# Designing a nanobody against an archaeal HIT domain-containing protein

Target, a HIT domain-containing protein from Archaea: MNCIFCKIVKKEIPAKIIFETEKSLAFMDAFPLAKGHSLVVTKTHYEKVQDISKEDNADLFETVRRTISKVDKITDATLLAVHNGKQSGQEVPHVHVHLIPRSSEDSAGPVHSMFPNPPQLSDKDIQTIYEKLKES

Starting nanobody, numbered sequentially along the chain: EVQLQASGGGLVQAGGSLRLSCAASRSLFELFFFGWYRQAPGKQRELVASITIGGRARYPDSVKGRFAISRDNAENTVYLQMNSLKPEDTAVYYCNTALTAALDFWGQGTQVTVSS

In silico complex, binder last:
């Protein structure tokens, strides 16, 4: 597998490791968006969040919870983001959770500022979408 | 080992343009990030452009709209197009690639001098 996160997990490439659990690894981002920007990855290669086993998913978010305690030493707030799928911005097809320290001075906005043209939906549109989302 | 060779610097008048190149000594098709940094005398080295393997570019406000980074993965080369140059852009420019926060490679710098 030619995945950089898999190579980091296997220790084939050195990284600045922050925290490690049985199923997950936390390390510093190489091109950080903010001071202290970190990643938490699954040790097993999963491309999308819905593919993670129940056990590995529980470990992943426990590792996220524990790693945020360390990241919050940089600022008092952390943006958590997961790009789930290529169209969402996932460039490495291996589940990774971004932990991005935020400050009032960083000039970055919340998730709402990423979407300048939200959809205008009728009640009929909402009902149709709702029914589709509830299908198995 | 990876070696990076930056070139294309020189003397240019304010308002002018330069294109910097950074060639890798090896095939680096799977390197995820390249960055261009600059360092003026007495100042810390600062990032002026970065690009991911997917082509997502980032710039600080000081150069946004004037600088453009691009990559040619077939030629293992990264470019920095610098337009509307100002005297404050005068610096030694370096290219860098990082695989992780613990493992990066730097090229030799190339001098850019912008006269007023």
């Amino acid at each position: 597998m030619n995945c950089i996160f898999c190579k980091i997990v296997k220790k084939e490439i050195p990284a600045k490791i922050i925290f490690e659990t049985e199923k997950s690894l936390a390390f510093m981002d190489a091109f950080p968006l903010a001071k202290g920007h970190s990643l938490v990855v699954t040790k097993t290669h999963y491309e999308k969040v819905q593919d993670i086993s129940k056990e590995d998913n529980a470990d992943l978010f426990e590792t996220v919870r524990r790693t945020i305690s360390k990241v919050d030493k940089i600022t008092d707030a952390t943006l958590l983001a997961v790009h789930n799928g290529k169209q969402s911005g996932q460039e490495v097809p291996h589940v990774h959770v971004h932990l991005i320290p935020r400050s009032s001075e960083d000039s970055a906005g919340p998730v709402h500022s990423m979407f300048p043209n939200p959809p205008q939906l009728s009640d009929k549109d909402i009902q149709t979408i709702y029914e589709k989302l509830k299908e198995s | 080992e990876v070696q990076l060779q930056a070139s294309g610097g020189g003397l240019v008048q304010a308002g002018g343009s330069l294109r910097l190149s950074c060639a890798a000594s090896r095939s680096l098709f799977e390197l995820f990030f390249f960055g261009w940094y600059r360092q003026a005398p007495g100042k810390q080295r600062e990032l002026v452009a970065s690009i991911t393997i997917g082509g997502r570019a980032r710039y600080p406000d000081s150069v946004k709209g004037r600088f453009a980074i691009s990559r040619d993965n077939a030629e293992n080369t990264v470019y920095l197009q610098m337009n509307s140059l100002k005297p404050e852009d005068t610096a030694v420019y370096y290219c860098n690639t990082a695989l992780t926060a613990a493992l990066d490679f730097w090229g030799q710098g190339t001098q850019v001098t912008v006269s007023s």

All structures and binding outcomes here are computer predictions, and none has been measured.

## 1. Alanine 101 to valine

The mutant taking the nanobody's alanine 101 to valine is predicted to bind far less avidly than the starting design, our first baseline. Ala101 lies in CDR3, against the target's Lys16. With valine there, the model cannot place the nanobody reliably, so we have no new contacts to inspect. The branched side chain may be awkward to accommodate in this setting. Alanine stays.

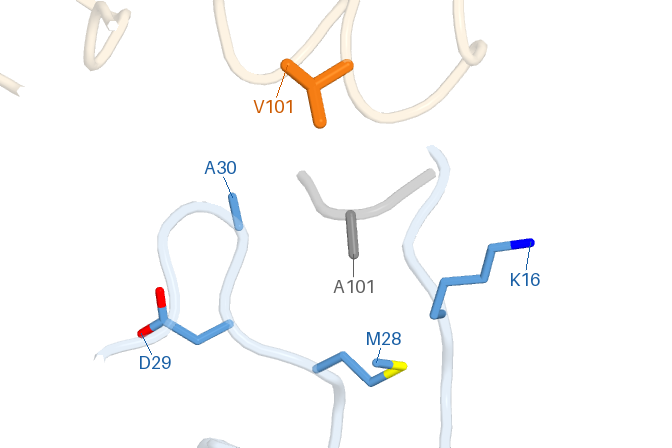
Alanine 101 to valine, overlaid on the baseline pose near target Lys16, Met28, Asp29 and Ala30, with the old side chain gray, the new one orange and the target's residues blue. Only one of the repeated predictions is pictured each time, with dashes for its possible hydrogen bonds; a bond that most other predictions lack is treated as absent in the text.

## 2. Phenylalanine 32 to leucine and aspartate 104 to glutamate

With phenylalanine 32 changed to leucine in CDR1 and aspartate 104 to glutamate in CDR3, predicted affinity increases. Neither position touches the target consistently, before or after, and the nanobody's Thr52 actually stops packing against target Glu91. The contacts therefore offer no explanation, and we cannot say which replacement matters. Both go into the new baseline.

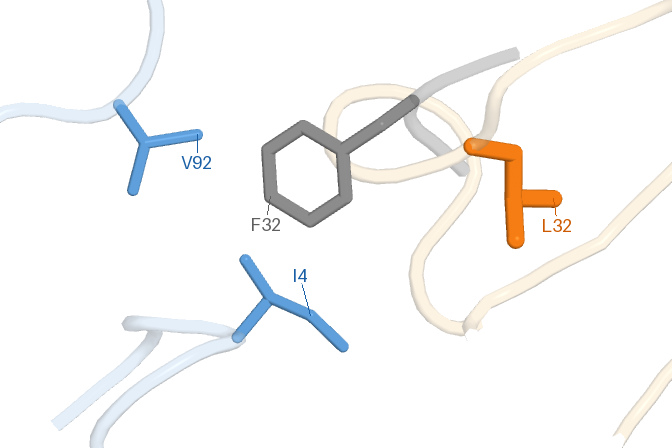
Phenylalanine 32 to leucine, with target Ile4 and Val92.

## 3. Threonine 52 to serine

Changing threonine 52 to serine is about neutral for predicted binding. This CDR2 residue hydrogen-bonds to the target's Glu91, and serine does the same. The replacement removes a methyl group while keeping the hydroxyl, which suggests that the hydroxyl is the useful part. With nothing clearly gained, the baseline keeps threonine.

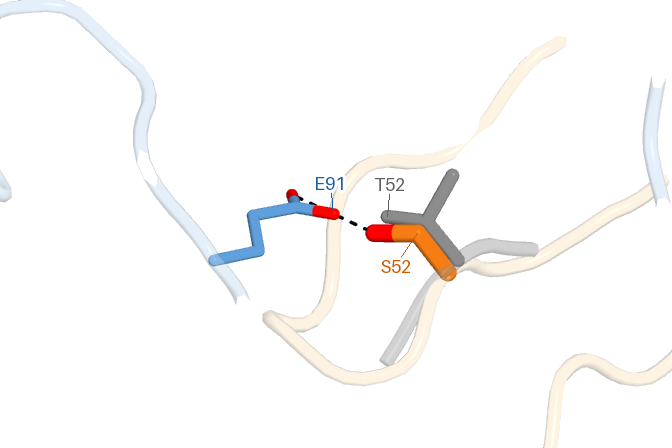
Threonine 52 to serine, beside target Glu91.

## 4. Alanine 101 to histidine

Were the nanobody to go from alanine 101 to histidine, the expected result would be a severe loss of binding. In place of alanine's contact with target Lys16, we again get no dependable model of the complex. An imidazole ring is much larger and more polar than a methyl group, and I suspect this stretch of CDR3 lies too close to the target to house it. The baseline is unchanged.

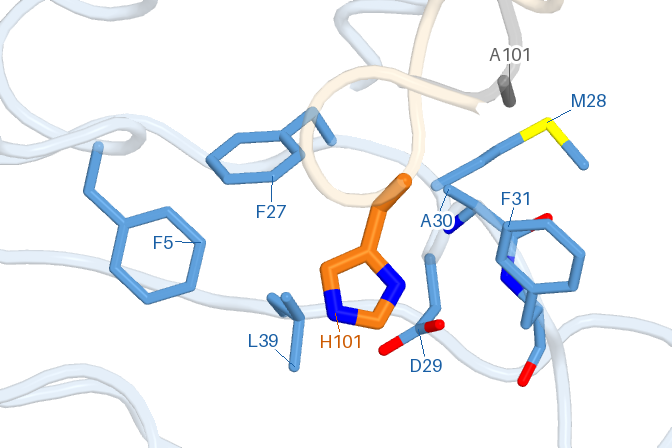
Alanine 101 to histidine, overlaid on the baseline pose among target residues including Phe27, Met28, Asp29, Ala30 and Phe31.

## 5. Alanine 98 to leucine

What changing alanine 98 to leucine does, in the model, is reduce binding. The alanine, in CDR3, rests against target Phe31, whereas the leucine lies against the neighboring Ala30. It seems the longer side chain cannot simply extend the existing contact, and trading an aromatic partner for a small one is probably a poor exchange. We keep Ala98.

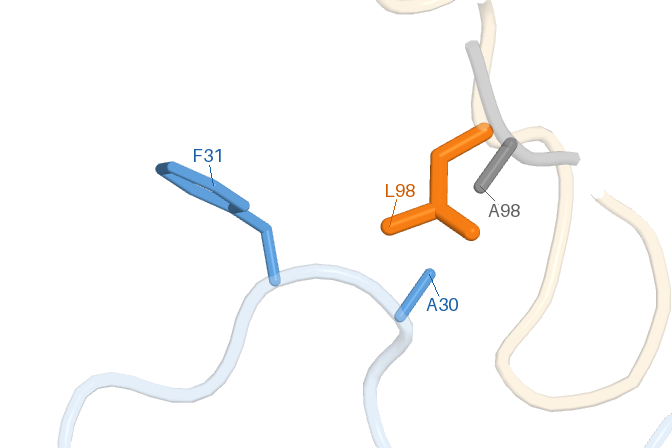
Alanine 98 to leucine, with target Ala30 and Phe31.

## 6. Glycine 54 to alanine

Relative to the baseline, the glycine 54 to alanine mutant is predicted to bind about the same. This CDR2 position hydrogen-bonds to target Glu91 through its backbone, which alanine can do equally well. Alanine also packs against Glu91, as the nanobody's Thr52 now does again, and its Arg56 settles against target Gly89. These added contacts bring no clear predicted benefit, so glycine remains.

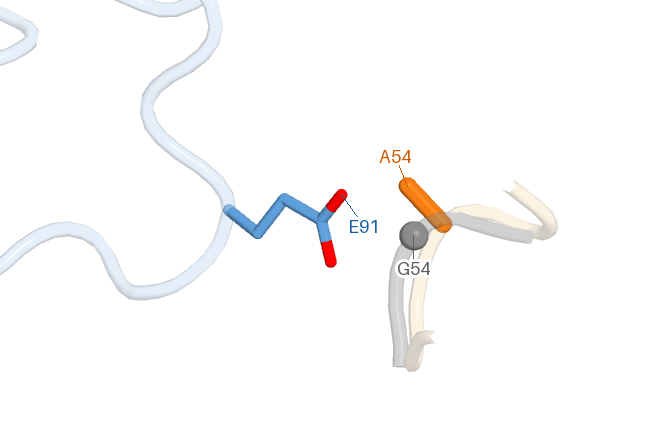
Glycine 54 to alanine, next to target Glu91.

## 7. Arginine 56 to tyrosine

The arginine 56 to tyrosine mutant is expected to bind the target more avidly than the baseline. Arg56, in CDR2, forms a salt bridge with target Glu91 and a hydrogen bond to the backbone of target Gly89. Tyrosine gives up both and only grazes Glu91, so the contacts do not account for the gain. One possibility is that the salt bridge is worth little, since charged groups must shed water to pair and a long arginine must give up its flexibility. Tyr56 joins the baseline.

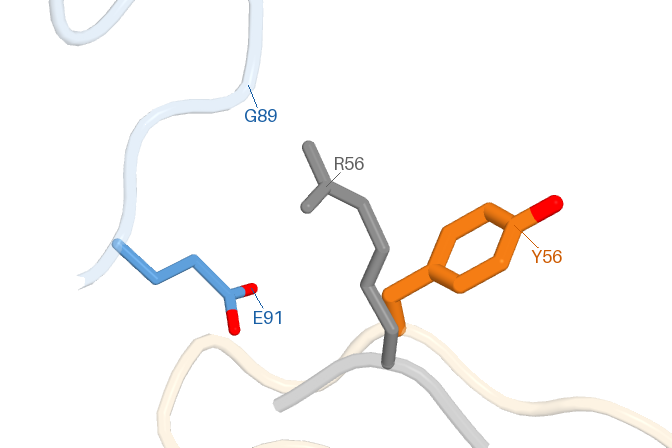
Arginine 56 to tyrosine, with target Gly89 and Glu91.

## 8. Arginine 58 to glycine and alanine 101 to valine

When arginine 58 goes to glycine and alanine 101 to valine, computed affinity decreases. Arg58, in CDR2, only brushes target Leu33, and glycine loses even that. Valine this time sits in a defined complex, against target Lys16 and Met28, just as alanine does in the current baseline. So valine can fit here, although it finds no new partner. Its earlier showing makes it a suspect, but the glycine could also contribute, and neither is kept.

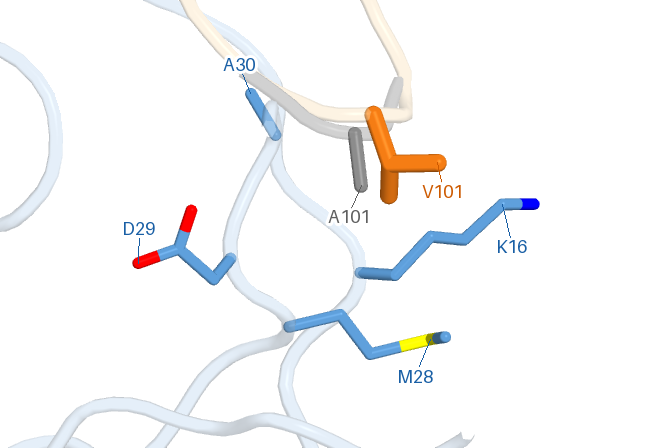
Alanine 101 to valine, with target Lys16, Met28, Asp29 and Ala30.

## 9. Threonine 52 to phenylalanine

Changing threonine 52 to phenylalanine is strongly unfavorable for predicted binding. In this baseline, threonine both packs against target Glu91 and hydrogen-bonds to it. The phenyl ring still touches Glu91 and also reaches target Phe31, but it has no hydroxyl to offer. Since serine is tolerated, the likely trouble is the lost hydrogen bond, the added bulk beside a carboxylate, or both. Threonine stays.

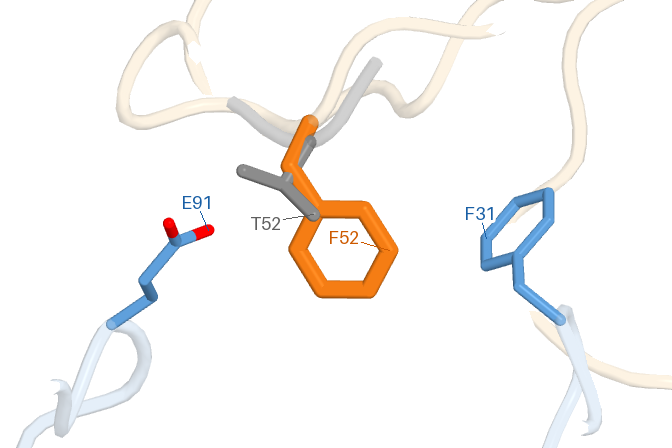
Threonine 52 to phenylalanine, with target Phe31 and Glu91.

## 10. Threonine 52 to glutamate

If the nanobody went from threonine 52 to glutamate, the expected result would be a loss of binding. A hydroxyl that bonds to target Glu91 gives way to a carboxylate sitting close to it, and the two negative charges presumably repel. Taken together, the replacements at this position point to a small, uncharged hydrogen-bond donor. The baseline again retains Thr52.

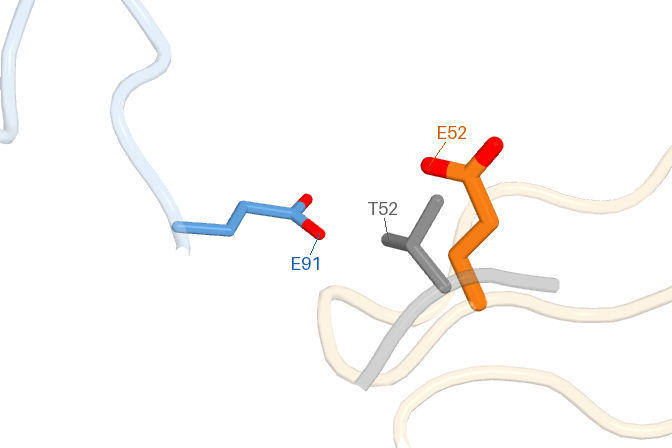
Threonine 52 to glutamate, beside target Glu91.

## 11. Tyrosine 56 to glutamate and alanine 98 to phenylalanine

Changing tyrosine 56 to glutamate together with alanine 98 to phenylalanine sharply reduces predicted binding. In the baseline, Tyr56 lightly touches target Glu91 and Ala98 lightly touches target Ala30. The mutant yields no trustworthy binding geometry. Either replacement could be responsible: one brings an acid toward Glu91, and the other puts a large ring where leucine already fares poorly. Both are dropped.

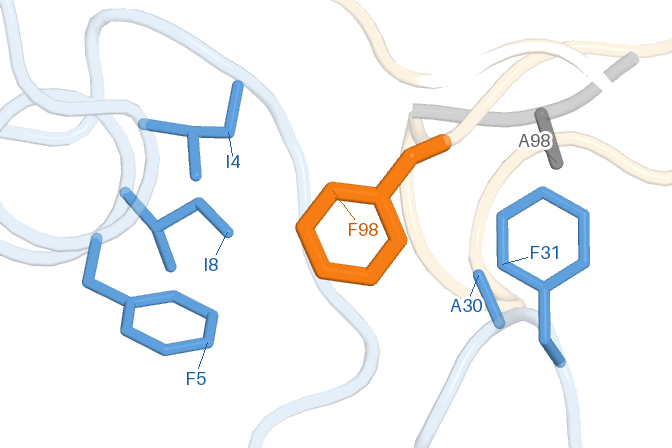
Alanine 98 to phenylalanine, with target Ile4, Phe5, Ile8, Ala30 and Phe31.

## 12. Alanine 102 to proline

Compared with the baseline, the alanine 102 to proline mutant is computed to bind much worse. Ala102, in CDR3, lies along the target loop formed by Pro14, Ala15 and Lys16. With proline, the model settles on no convincing complex. Proline restricts the backbone and removes its amide hydrogen, so it may keep CDR3 from taking the shape that matches this loop. Alanine is retained.

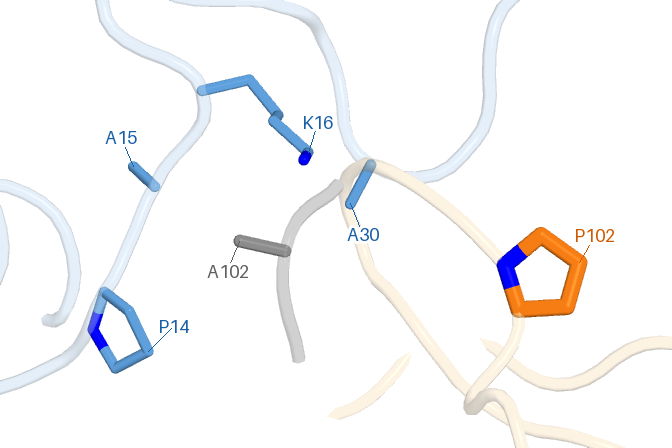
Alanine 102 to proline, overlaid on the baseline pose near target Pro14, Ala15, Lys16 and Ala30.

## 13. Asparagine 96 to phenylalanine

The asparagine 96 to phenylalanine mutant is expected to bind more avidly than the baseline. Asn96, at the base of CDR3, makes only glancing contact with target Phe31, while the new ring packs properly against it. An aromatic side chain is a more natural partner for that hydrophobic surface than a polar amide, which plausibly explains the gain. The backbone of the nanobody's Ile53 also picks up a hydrogen bond to target Glu91, and that may help. Phe96 is carried forward.

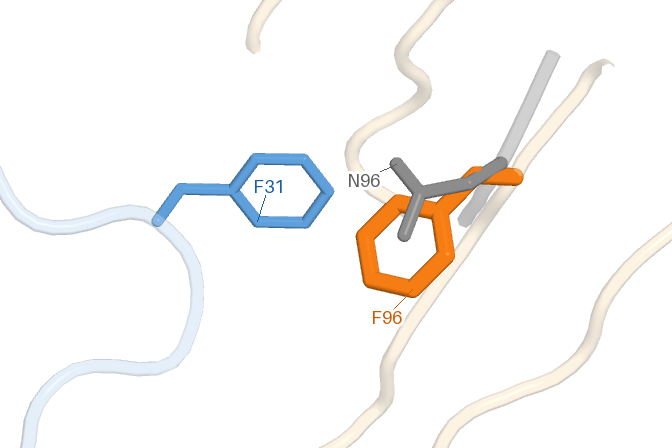
Asparagine 96 to phenylalanine, with target Phe31.

## 14. Glycine 55 to asparagine

On changing glycine 55 to asparagine, predicted affinity more or less holds. The glycine, in CDR2, is just within reach of target Glu91, and asparagine has no persistent contact with the target. Elsewhere, the nanobody's Ala98 comes to rest against target Phe31. Asparagine can adopt many of the turn conformations that suit glycine, which may be why it is tolerated. The baseline keeps Gly55.

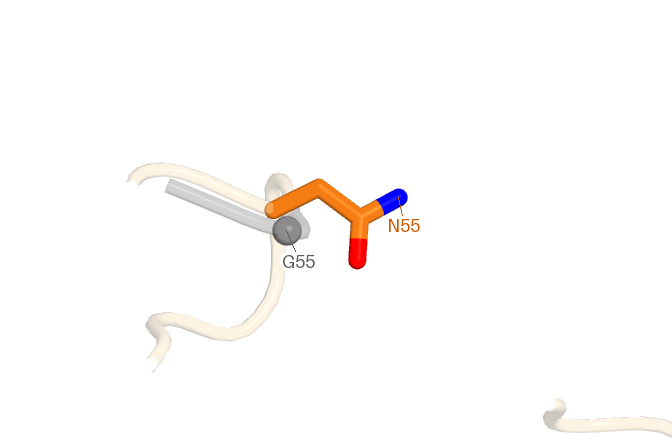
Glycine 55 to asparagine, with no target residue near enough to be drawn.

## 15. Leucine 28 to arginine and threonine 100 to valine

Changing leucine 28 to arginine along with threonine 100 to valine is highly unfavorable for modelled binding. Leu28, in CDR1, merely skims target Asn2. Thr100, in CDR3, nestles against target Ile8, Ile13, Pro14 and Ala15 and hydrogen-bonds to the Pro14 backbone. The mutant cannot be positioned with any certainty. Valine has roughly threonine's shape without the hydroxyl, so a lost hydrogen bond is a tempting explanation, but the arginine cannot be ruled out. Neither replacement is kept.

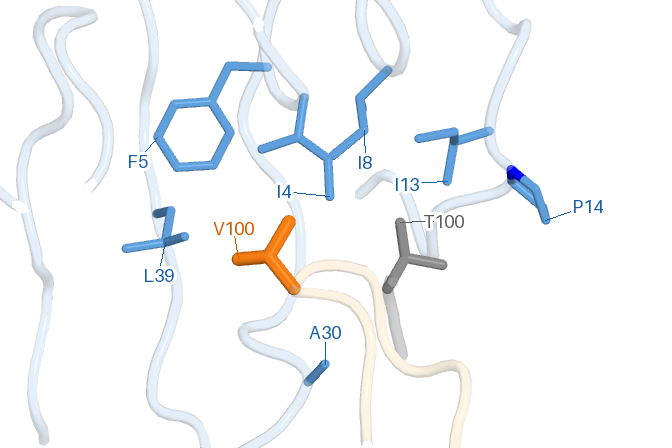
Threonine 100 to valine, among target residues including Ile4, Ile8, Ile13, Pro14 and Ala30.

## 16. Tyrosine 56 to arginine

Were we to revert tyrosine 56 to arginine, the predicted result would be weaker binding. Where tyrosine makes light contact with target Glu91, arginine packs against it and restores the salt bridge. However, the backbone hydrogen bond from the nanobody's Ile53 to Glu91 disappears, so arginine may compete with the rest of CDR2 for the carboxylate. That cannot be the whole story, because tyrosine is also preferred in the earlier baseline that lacks this bond. Tyr56 stays.

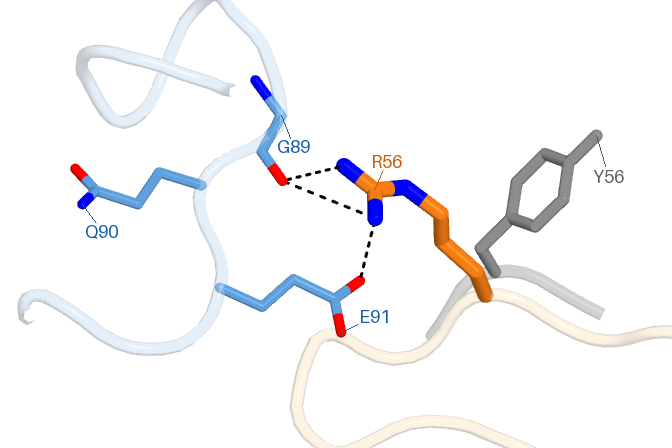
Tyrosine 56 to arginine, with target Gly89, Gln90 and Glu91.

## 17. Phenylalanine 33 to threonine

The effect of changing phenylalanine 33 to threonine is to boost predicted binding. This CDR1 position packs against target Phe31 with either side chain, so the contacts alone do not tell us why. With the nanobody's Phe96 now engaging the same ring, a smaller neighbor might ease crowding, though that is conjecture. Thr33 enters the baseline.

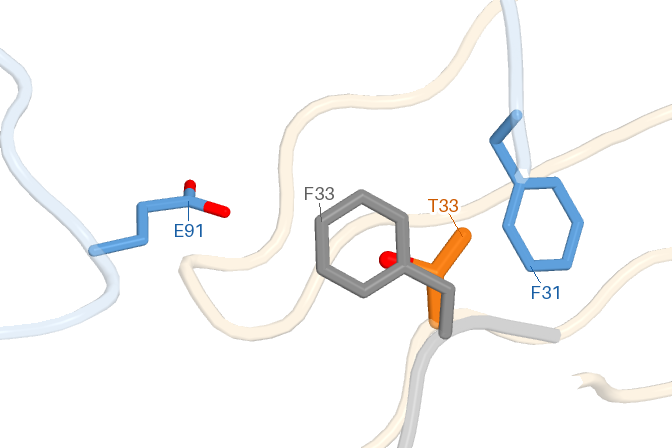
Phenylalanine 33 to threonine, with target Phe31 and Glu91.

## 18. Threonine 100 to serine

Relative to the baseline, the threonine 100 to serine mutant is predicted to bind better. Serine keeps the hydrogen bond to the backbone of target Pro14 and the contact with Ala15, while giving up threonine's packing against Ile8, Ile13 and Pro14. Next door, the nanobody's Leu99 now reaches target Ile13. My reading is that the hydroxyl does the important work, and that removing the methyl lets CDR3 settle more comfortably. Ser100 is kept.

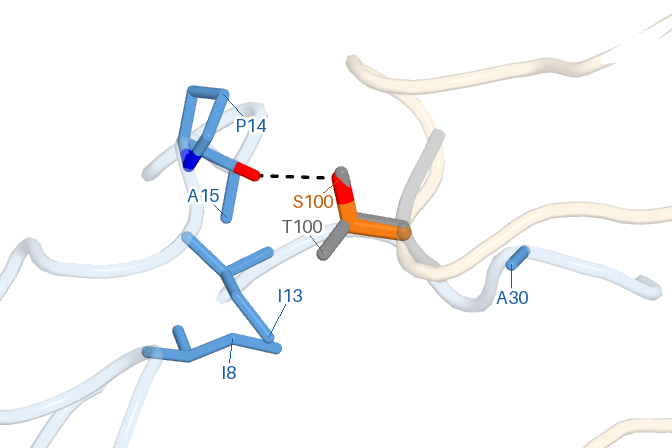
Threonine 100 to serine, with target Ile8, Ile13, Pro14, Ala15 and Ala30.

## The resulting design and what the target wants

The best design overall carries Leu32, Thr33, Tyr56, Phe96, Ser100 and Glu104. It is predicted to bind far better than the starting nanobody, with a confidently modelled interface.

Final nanobody: EVQLQASGGGLVQAGGSLRLSCAASRSLFELLTFGWYRQAPGKQRELVASITIGGYARYPDSVKGRFAISRDNAENTVYLQMNSLKPEDTAVYYCFTALSAALEFWGQGTQVTVSS

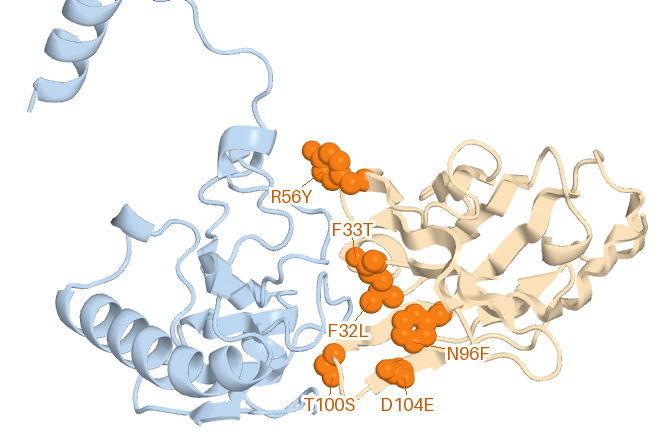
The whole final complex, with the target pale blue, the nanobody pale orange and the side chains that differ from the start as orange spheres.

Along the target loop from Ile13 to Lys16, the predictions favor a close-fitting CDR3 with small residues at its center. Nanobody position 100 does best with serine, bonded to the Pro14 backbone, and positions 101 and 102 with alanine, which between them cover target Pro14, Ala15, Lys16 and Met28. Leucines flank them, Leu99 against target Ile4 and Ile13 and Leu103 against Pro14. Avoid enlarging positions 98 and 101 or putting proline at 102.

At target Phe31, the predictions favor an aromatic partner at nanobody position 96, accompanied by a compact threonine at 33. Placement matters, since a ring reaching Phe31 from position 52 fares badly. Nearby, the nanobody's Arg58 packs against target Leu33, though its contribution is never tested alone.

At target Glu91, the predictions favor uncharged hydrogen-bond donors from CDR2: a small hydroxyl side chain at nanobody position 52 and the backbone at 53 and 54. Tyrosine packing alongside from position 56 is preferred to an arginine salt bridge. Keep both bulk and negative charge out of position 52.